User: My target is the ribosomal silencing factor RsfS from Veillonellaceae: METNIEIICKALSSKKSVLIRVLNVRGLTSIADDFILATTRNKKQAQAAADEVEEKAGEIGLHPLRREGYQEGDWILLDFGDVIVHIFTDEERRRYDFDTLWKEAPVEEYHETGDDNE

My starting design is a 74-residue minibinder: GKLTVEDMREIYERYSGRMSERAREELRRLIDRVGGRASPPYQFRVLLSRLIEDRELYREMVAASREIVERKAQ

This is the structural model for those sequences.
């Protein structure tokens, strides 16, 4: 049985998101347990990735409490409660630099090759 | 509603005396990097949650940002 995080990461990857990382932010902030970070080439791809995440999460009954930044597409935030998904364009991933900002969080990288029919 | 960079600076100035030196420097740099774009209030809250370690100060800053957005919606 796939976890909610695995389902979300697969959805992001299926829409060509890269640098997909899961940050365990429990104890570093009260806002969520995990952040999922993803990067896309442009705003259109970020929107497509967000749409796919919402669709696949919705198939298992998981719906966002809020969505921000969708129209702009620079940084799209999908808040599922315990997990917050952050989809950045490449420039915005570098601008906010969540990997440095949250450097104390344990990190797991999502790798599609390990999930390619295996 | 969104927070303008001026709104974020107002919050910064209001609370800077209660921030650590590190938090002041990092938040100032972040606001400058945001530039002229408006920030949705939950995105700003996410950033504050990392930068402001004092939980009561964090809650006050979040409440102030929400009040600004709500006042503009009137």
């Amino acid at each position: 049985m796939e976890t909610n995080i695995e389902i979300i990461c697969k959805a992001l990857s299926s829409k060509k998101s890269v640098l997909i990382r899961v940050l365990n932010v429990r104890g570093l902030t009260s806002i969520a347990d995990d952040f999922i970070l993803a990067t896309t080439r442009n705003k259109k791809q970020a929107q497509a990735a967000a749409d796919e995440v919402e669709e696949k999460a919705g198939e298992i009954g998981l719906h966002p409490l809020r969505r921000e930044g969708y129209q702009e597409g620079d940084w799209i935030l999908l808040d599922f409660g315990d997990v917050i998904v952050h989809i950045f364009t490449d420039e915005e991933r570098r601008r906010y630099d969540f990997d440095t900002l949250w450097k104390e969080a344990p990190v797991e990288e999502y790798h599609e090759t390990g999930d390619d029919n295996e | 509603g969104k927070l303008t960079v001026e709104d974020m600076r107002e919050i910064y100035e209001r609370y800077s005396g209660r921030m650590s030196e590190r938090a002041r420097e990092e938040l100032r740099r972040l606001i400058d990097r945001v530039g002229g774009r408006a920030s949705p209030p939950y995105q700003f809250r996410v950033l504050l949650s990392r930068l402001i370690e004092d939980r009561e100060l964090y809650r006050e800053m979040v409440a102030a940002s929400r009040e600004i957005v709500e006042r503009k919606a009137q």

What is the site like?

Reply: The target offers a hydrophobic patch, including strand residues Phe35, Trp75 and Leu77 and helix residues Tyr96, Phe98, Leu101 and Trp102, with acidic Glu68, Glu72, Glu92 and Glu104 nearby. The binder meets it mainly through its third helix. All structures and outcomes here are computed, not measured.

User: How does the binder fare with threonine in place of Pro41 and isoleucine in place of Arg50, both in helix 3?

Reply: It ranks far lower than the start. Pro41 only grazes the target, whereas Arg50 hydrogen-bonds to the target's Leu101 backbone, lies against Trp102 and pairs with Glu104. The variant cannot be placed reliably, and the swaps' effects cannot be separated.

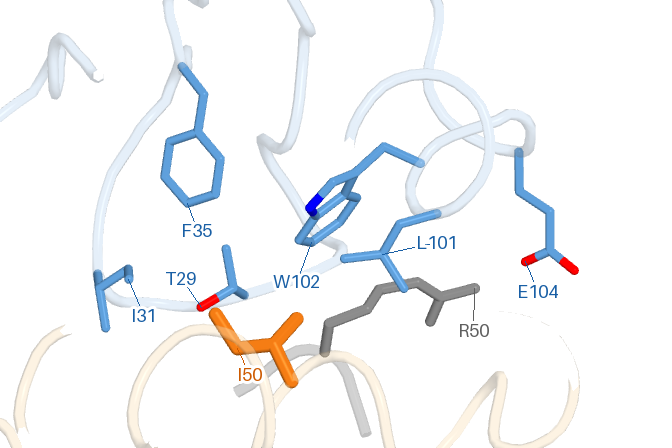
Isoleucine (orange) in place of Arg50 (gray), with target residues including Leu101, Trp102 and Glu104 in blue. The close-ups each come from a single predicted structure, whose polar contacts are dashed; the text counts only contacts that most of the models share.

User: What about serine in place of Arg37, in the loop before helix 3?

Reply: That is predicted to diminish binding. Arg37 forms a salt bridge with target Glu92, which may outweigh repulsion from target Arg95, though the variant's placement is uncertain.

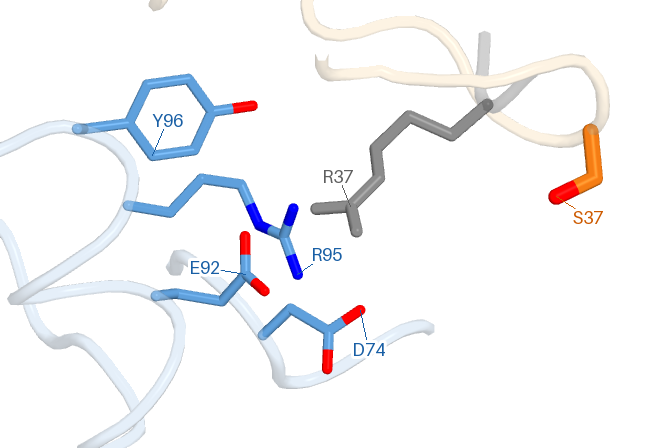
Serine in place of Arg37, overlaid on the earlier pose beside target Glu92 and Arg95.

User: And serine in place of Leu51, in helix 3?

Reply: This design ranks far below the start. Leu51 merely brushes target Leu101, and no dependable pose emerges, so the contacts don't explain the drop.

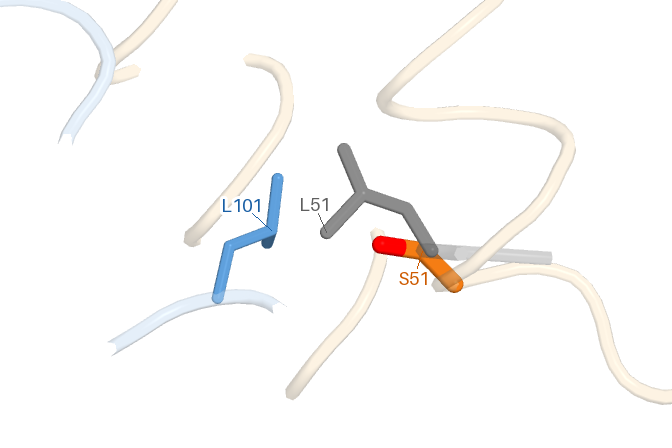
Serine in place of Leu51, overlaid on the earlier pose beside target Leu101.

User: What happens with glutamine in place of Arg33, in helix 2, and tyrosine in place of Arg50?

Reply: The design is expected to be a much weaker binder, so the start stays. The original arginines hydrogen-bond to the target's backbone at Arg95 and Leu101, respectively. Either swap could matter, and the new arrangement is unclear.

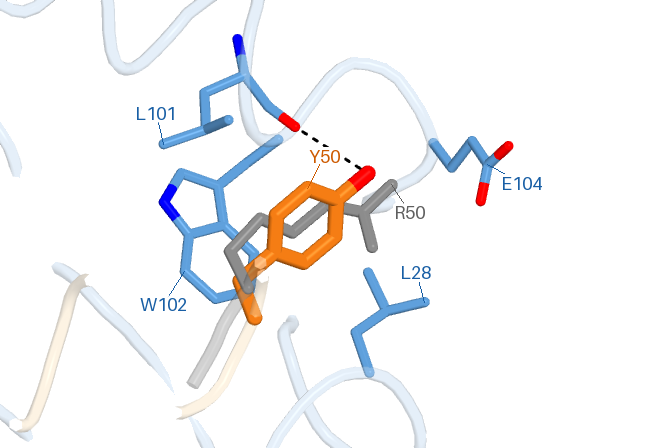
Tyrosine in place of Arg50, with target Leu28, Leu101, Trp102 and Glu104.

User: How about arginine in place of Glu26, in helix 2, and histidine in place of loop residue Pro40?

Reply: Together they are predicted to boost binding, and both carry forward into the best design so far. Pro40 rests against target Glu68; His40 also reaches Gly69 and hydrogen-bonds to Glu72, which proline's side chain cannot do. Arg26 grazes target Leu101, where Glu26 has no lasting contact. Both swaps plausibly suit an acidic site, but neither earns separate credit.

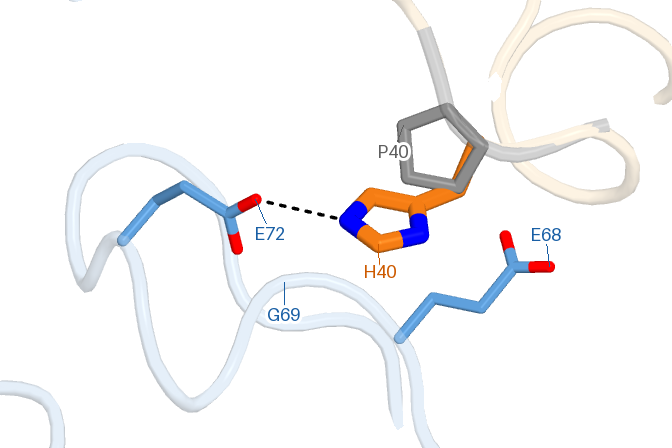
Histidine in place of Pro40, with target Glu68, Gly69 and Glu72.

User: From there, valine in place of His40 and phenylalanine in place of Gln43, in helix 3?

Reply: That ranks far lower. No trustworthy pose results, but neither nonpolar side chain could reproduce the hydrogen bonds from His40 to target Glu72 and from Gln43 to the target's Trp75 backbone.

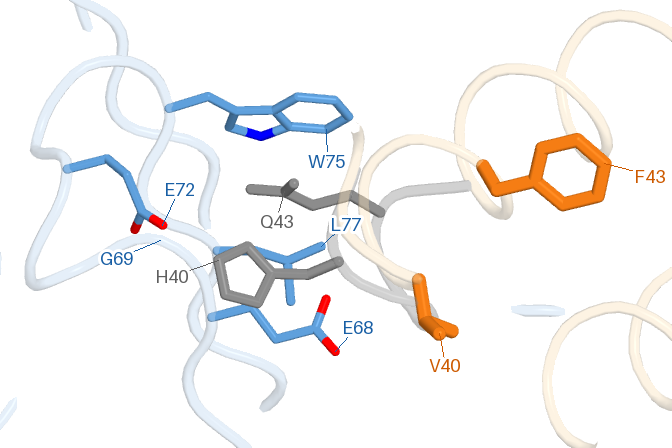
Valine in place of His40 and phenylalanine in place of Gln43, overlaid on the earlier pose near target Glu68, Glu72 and Trp75.

User: What of aspartate in place of Tyr42, in helix 3, with alanine in place of Arg50?

Reply: The design is predicted to bind more weakly. Tyr42 lies against target Ile31, Arg66, Glu68, Leu77 and Asp79; aspartate keeps none of these steadily, perhaps repelled by the acids. Ala50 only skims target Trp102, although binder Arg26 takes over the bond to the target's Leu101 backbone.

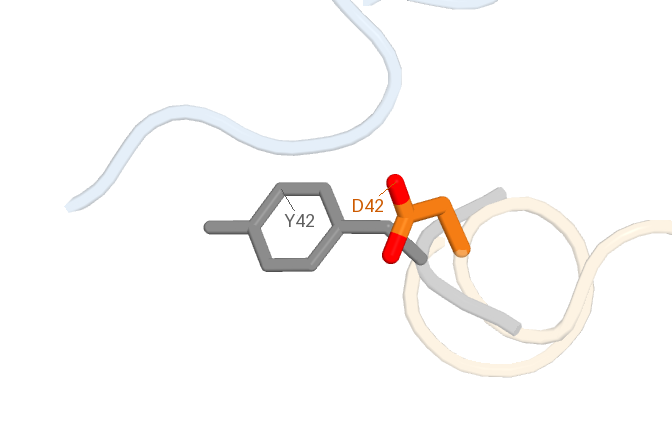
Aspartate in place of Tyr42, with the old binder overlaid on the new pose and no target residue close enough to draw.

User: And tryptophan in place of Tyr42, with alanine in place of Gln43?

Reply: This pair is predicted to diminish binding greatly. Trp42 keeps tyrosine's packing and adds target Ile84, but the hydrogen bonds from these positions to target Glu68 and Trp75 disappear. Extra packing apparently cannot compensate.

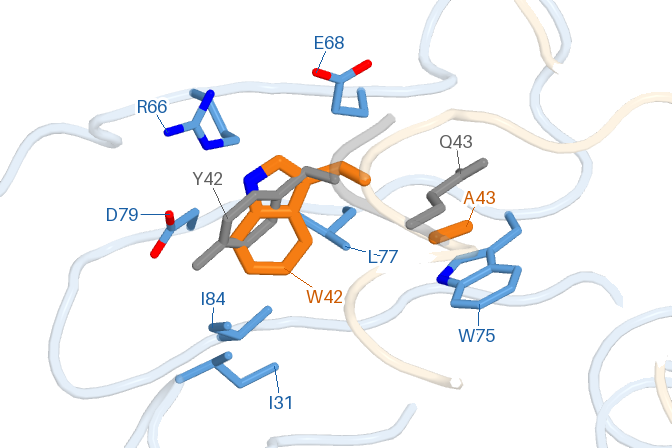
Tryptophan in place of Tyr42 and alanine in place of Gln43, with target Glu68, Trp75 and Ile84.

User: What does leucine in place of loop residue Ser39 do?

Reply: It ranks higher and joins Arg26 and His40 in the best design so far. Serine has no stable target contact, while leucine settles against target Trp75. Covering that aromatic ring probably outweighs the packing lost between binder Val34 and target Tyr96, and between binder Gln43 and target Leu77.

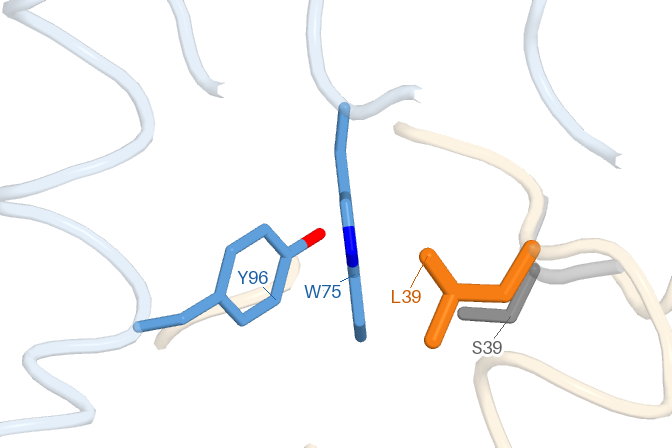
Leucine in place of Ser39, with target Trp75 and Tyr96.

User: How about isoleucine in place of Tyr58, in helix 4?

Reply: A weaker binder is expected. A faint contact with target Ile31 goes, as does binder His40's hydrogen bond to the target's Gly69 backbone, though these small changes offer only a partial explanation.

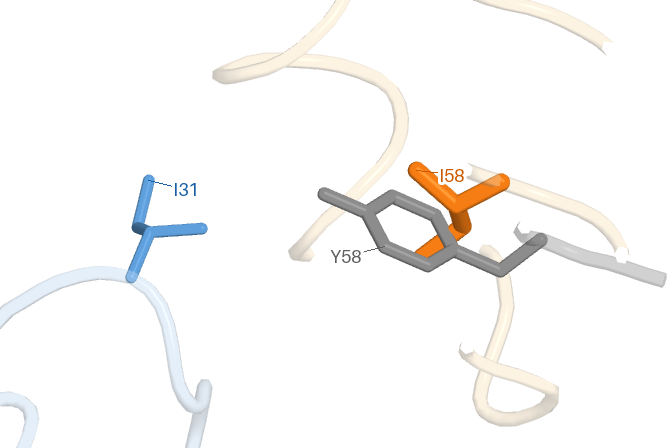
Isoleucine in place of Tyr58, with target Ile31.

User: And valine in place of Gln43?

Reply: That is predicted to bind much more weakly. Valine still touches target Trp75 but loses the hydrogen bonds to it and to Glu68. Binder Leu39 loses its packing and His40 its hydrogen bonds, suggesting that glutamine helps seat the neighbouring loop.

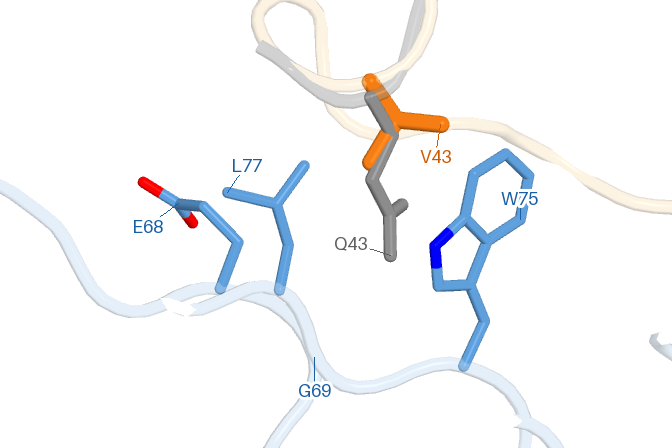
Valine in place of Gln43, with target Glu68, Gly69, Trp75 and Leu77.

User: What about tryptophan in place of Gln43?

Reply: It ranks far lower, with no reliable pose. Since small and large replacements alike fare poorly, glutamine's hydrogen bonding seems more important than bulk.

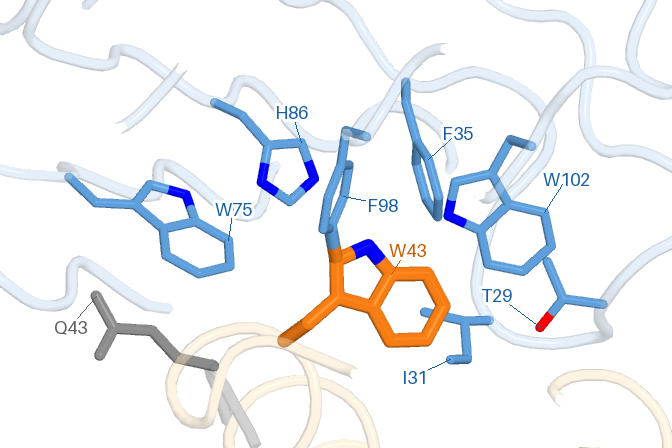
Tryptophan in place of Gln43, with target residues including Phe35, Trp75 and Phe98.

User: And tyrosine in place of Arg50 on its own?

Reply: The swap is predicted to diminish binding sharply. Tyrosine contacts target Leu28, Leu101 and Trp102 and hydrogen-bonds to Glu104, but the salt bridge and the bond to Leu101's backbone vanish. Arginine's charged tip probably supplies what a neutral ring cannot.

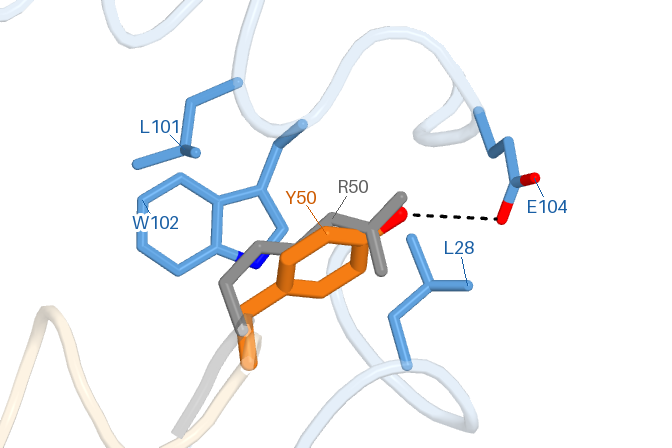
Tyrosine in place of Arg50, beside target Leu28, Leu101, Trp102 and Glu104.

User: How does serine in place of Leu47, in helix 3, fare?

Reply: It is expected to make a far weaker binder. Leucine nestles among target Trp75, Tyr96 and Phe98, a greasy cluster that small, polar serine hardly reaches. A new salt bridge from binder Arg33 to target Asp97 seems insufficient to offset that.

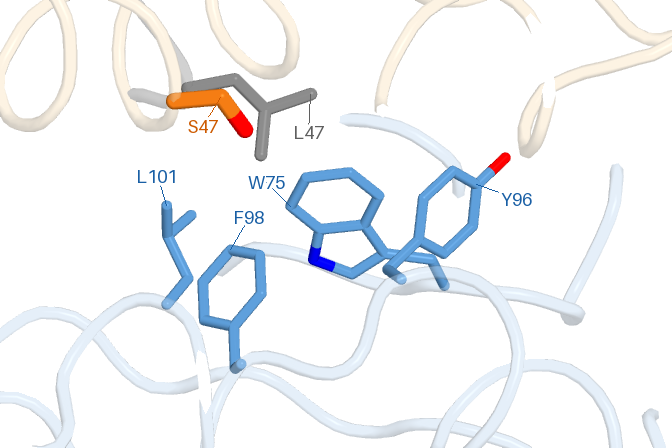
Serine in place of Leu47, with target Trp75, Tyr96, Phe98 and Leu101.

User: What of leucine in place of Ser49, in the same helix?

Reply: The design ranks far lower. Leucine keeps contact with target Ile31 and adds Trp102, but gives up serine's hydrogen bond to target Thr29, which may matter more.

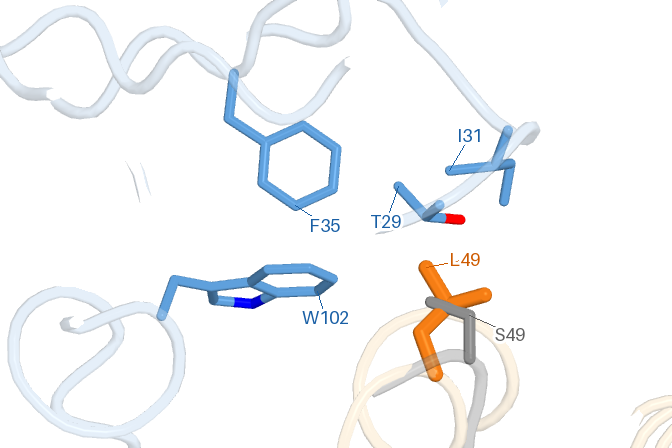
Leucine in place of Ser49, with target Thr29, Ile31 and Trp102.

User: And glutamine in place of Pro41, with tyrosine in place of Val46, also in helix 3?

Reply: This design is predicted to bind far more weakly. Position 41 still only grazes target Glu68. Val46 fits against target Ile31, Phe35, His86 and Phe98; tyrosine keeps only Ile31 of these and reaches Leu77 and Asp79, which binder Tyr42 loses. Crowding is plausible, though neither swap is isolated.

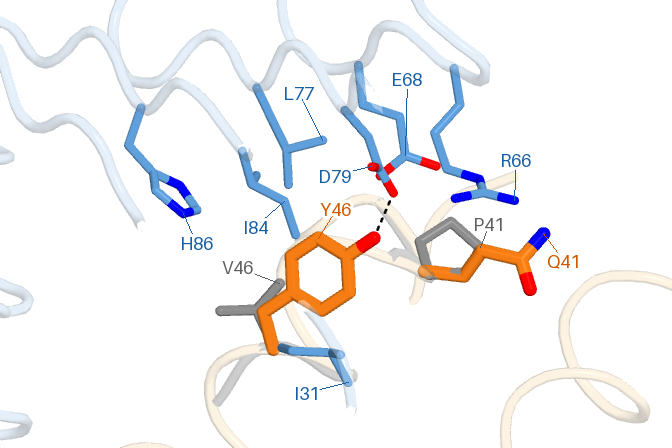
Tyrosine in place of Val46 and glutamine in place of Pro41, with target Ile31, Glu68, Leu77 and Asp79.

User: What about threonine in place of Tyr42?

Reply: It ranks about level, so tyrosine stays. Threonine loses target Asp79 but retains Arg66, Leu77 and the backbone bond to Glu68, and its hydroxyl adds another bond to Glu68. The ring appears dispensable.

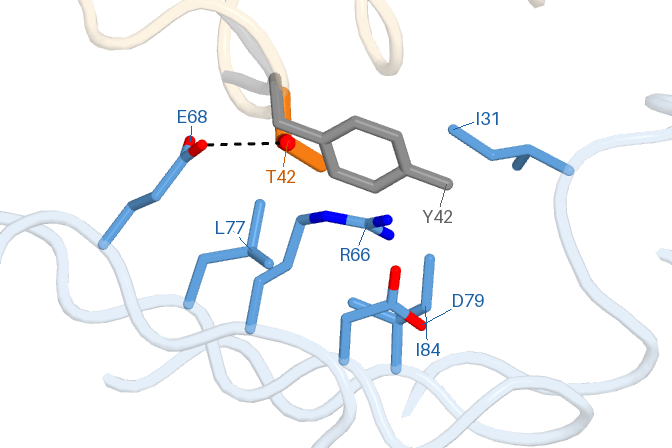
Threonine in place of Tyr42, with target Arg66, Glu68, Leu77 and Asp79.

User: And tyrosine in place of Ser49?

Reply: A much weaker binder is expected. Tyrosine leans on target Thr29 and Ile31 without the hydrogen bond to Thr29. As with leucine, the position seems better suited to a small polar side chain.

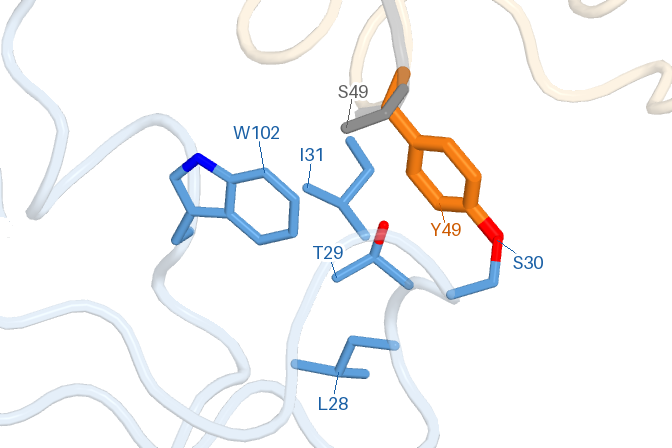
Tyrosine in place of Ser49, with target Thr29, Ile31 and Trp102.

User: Which design is best overall?

Reply: The one with arginine in place of Glu26, leucine in place of Ser39 and histidine in place of Pro40. Its interface is modelled confidently, and it is predicted to bind far more tightly than the start: GKLTVEDMREIYERYSGRMSERARERLRRLIDRVGGRALHPYQFRVLLSRLIEDRELYREMVAASREIVERKAQ

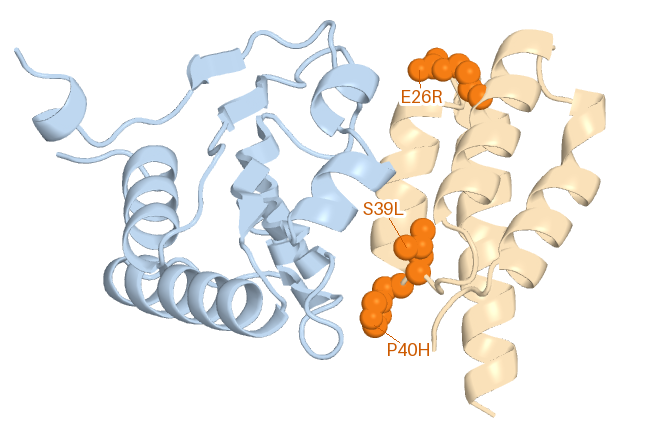
The whole complex, with the target pale blue, the binder pale orange and side chains differing from the start as orange spheres.

User: What does this target want from a binder?

Reply: The predictions favor a helix combining hydrophobic packing with well-placed polar groups. Compact Val46 fits the target's Phe35 and Phe98, and Leu47 covers its Trp75 and Tyr96. Gln43 bonds to the target's Trp75 backbone, small Ser49 to its Thr29, and positive Arg50 to its Glu104. Binder position 42 accepts tyrosine or threonine.

In the preceding binder loop, they favor Arg37 near target Glu92, hydrophobic Leu39 on target Trp75, and His40, assessed together with Arg26, beside target Glu72. They disfavor nonpolar replacements for Gln43, bulk at 49 and possibly 46, loss of charge at 37 or 50, and serine at 47 or 51.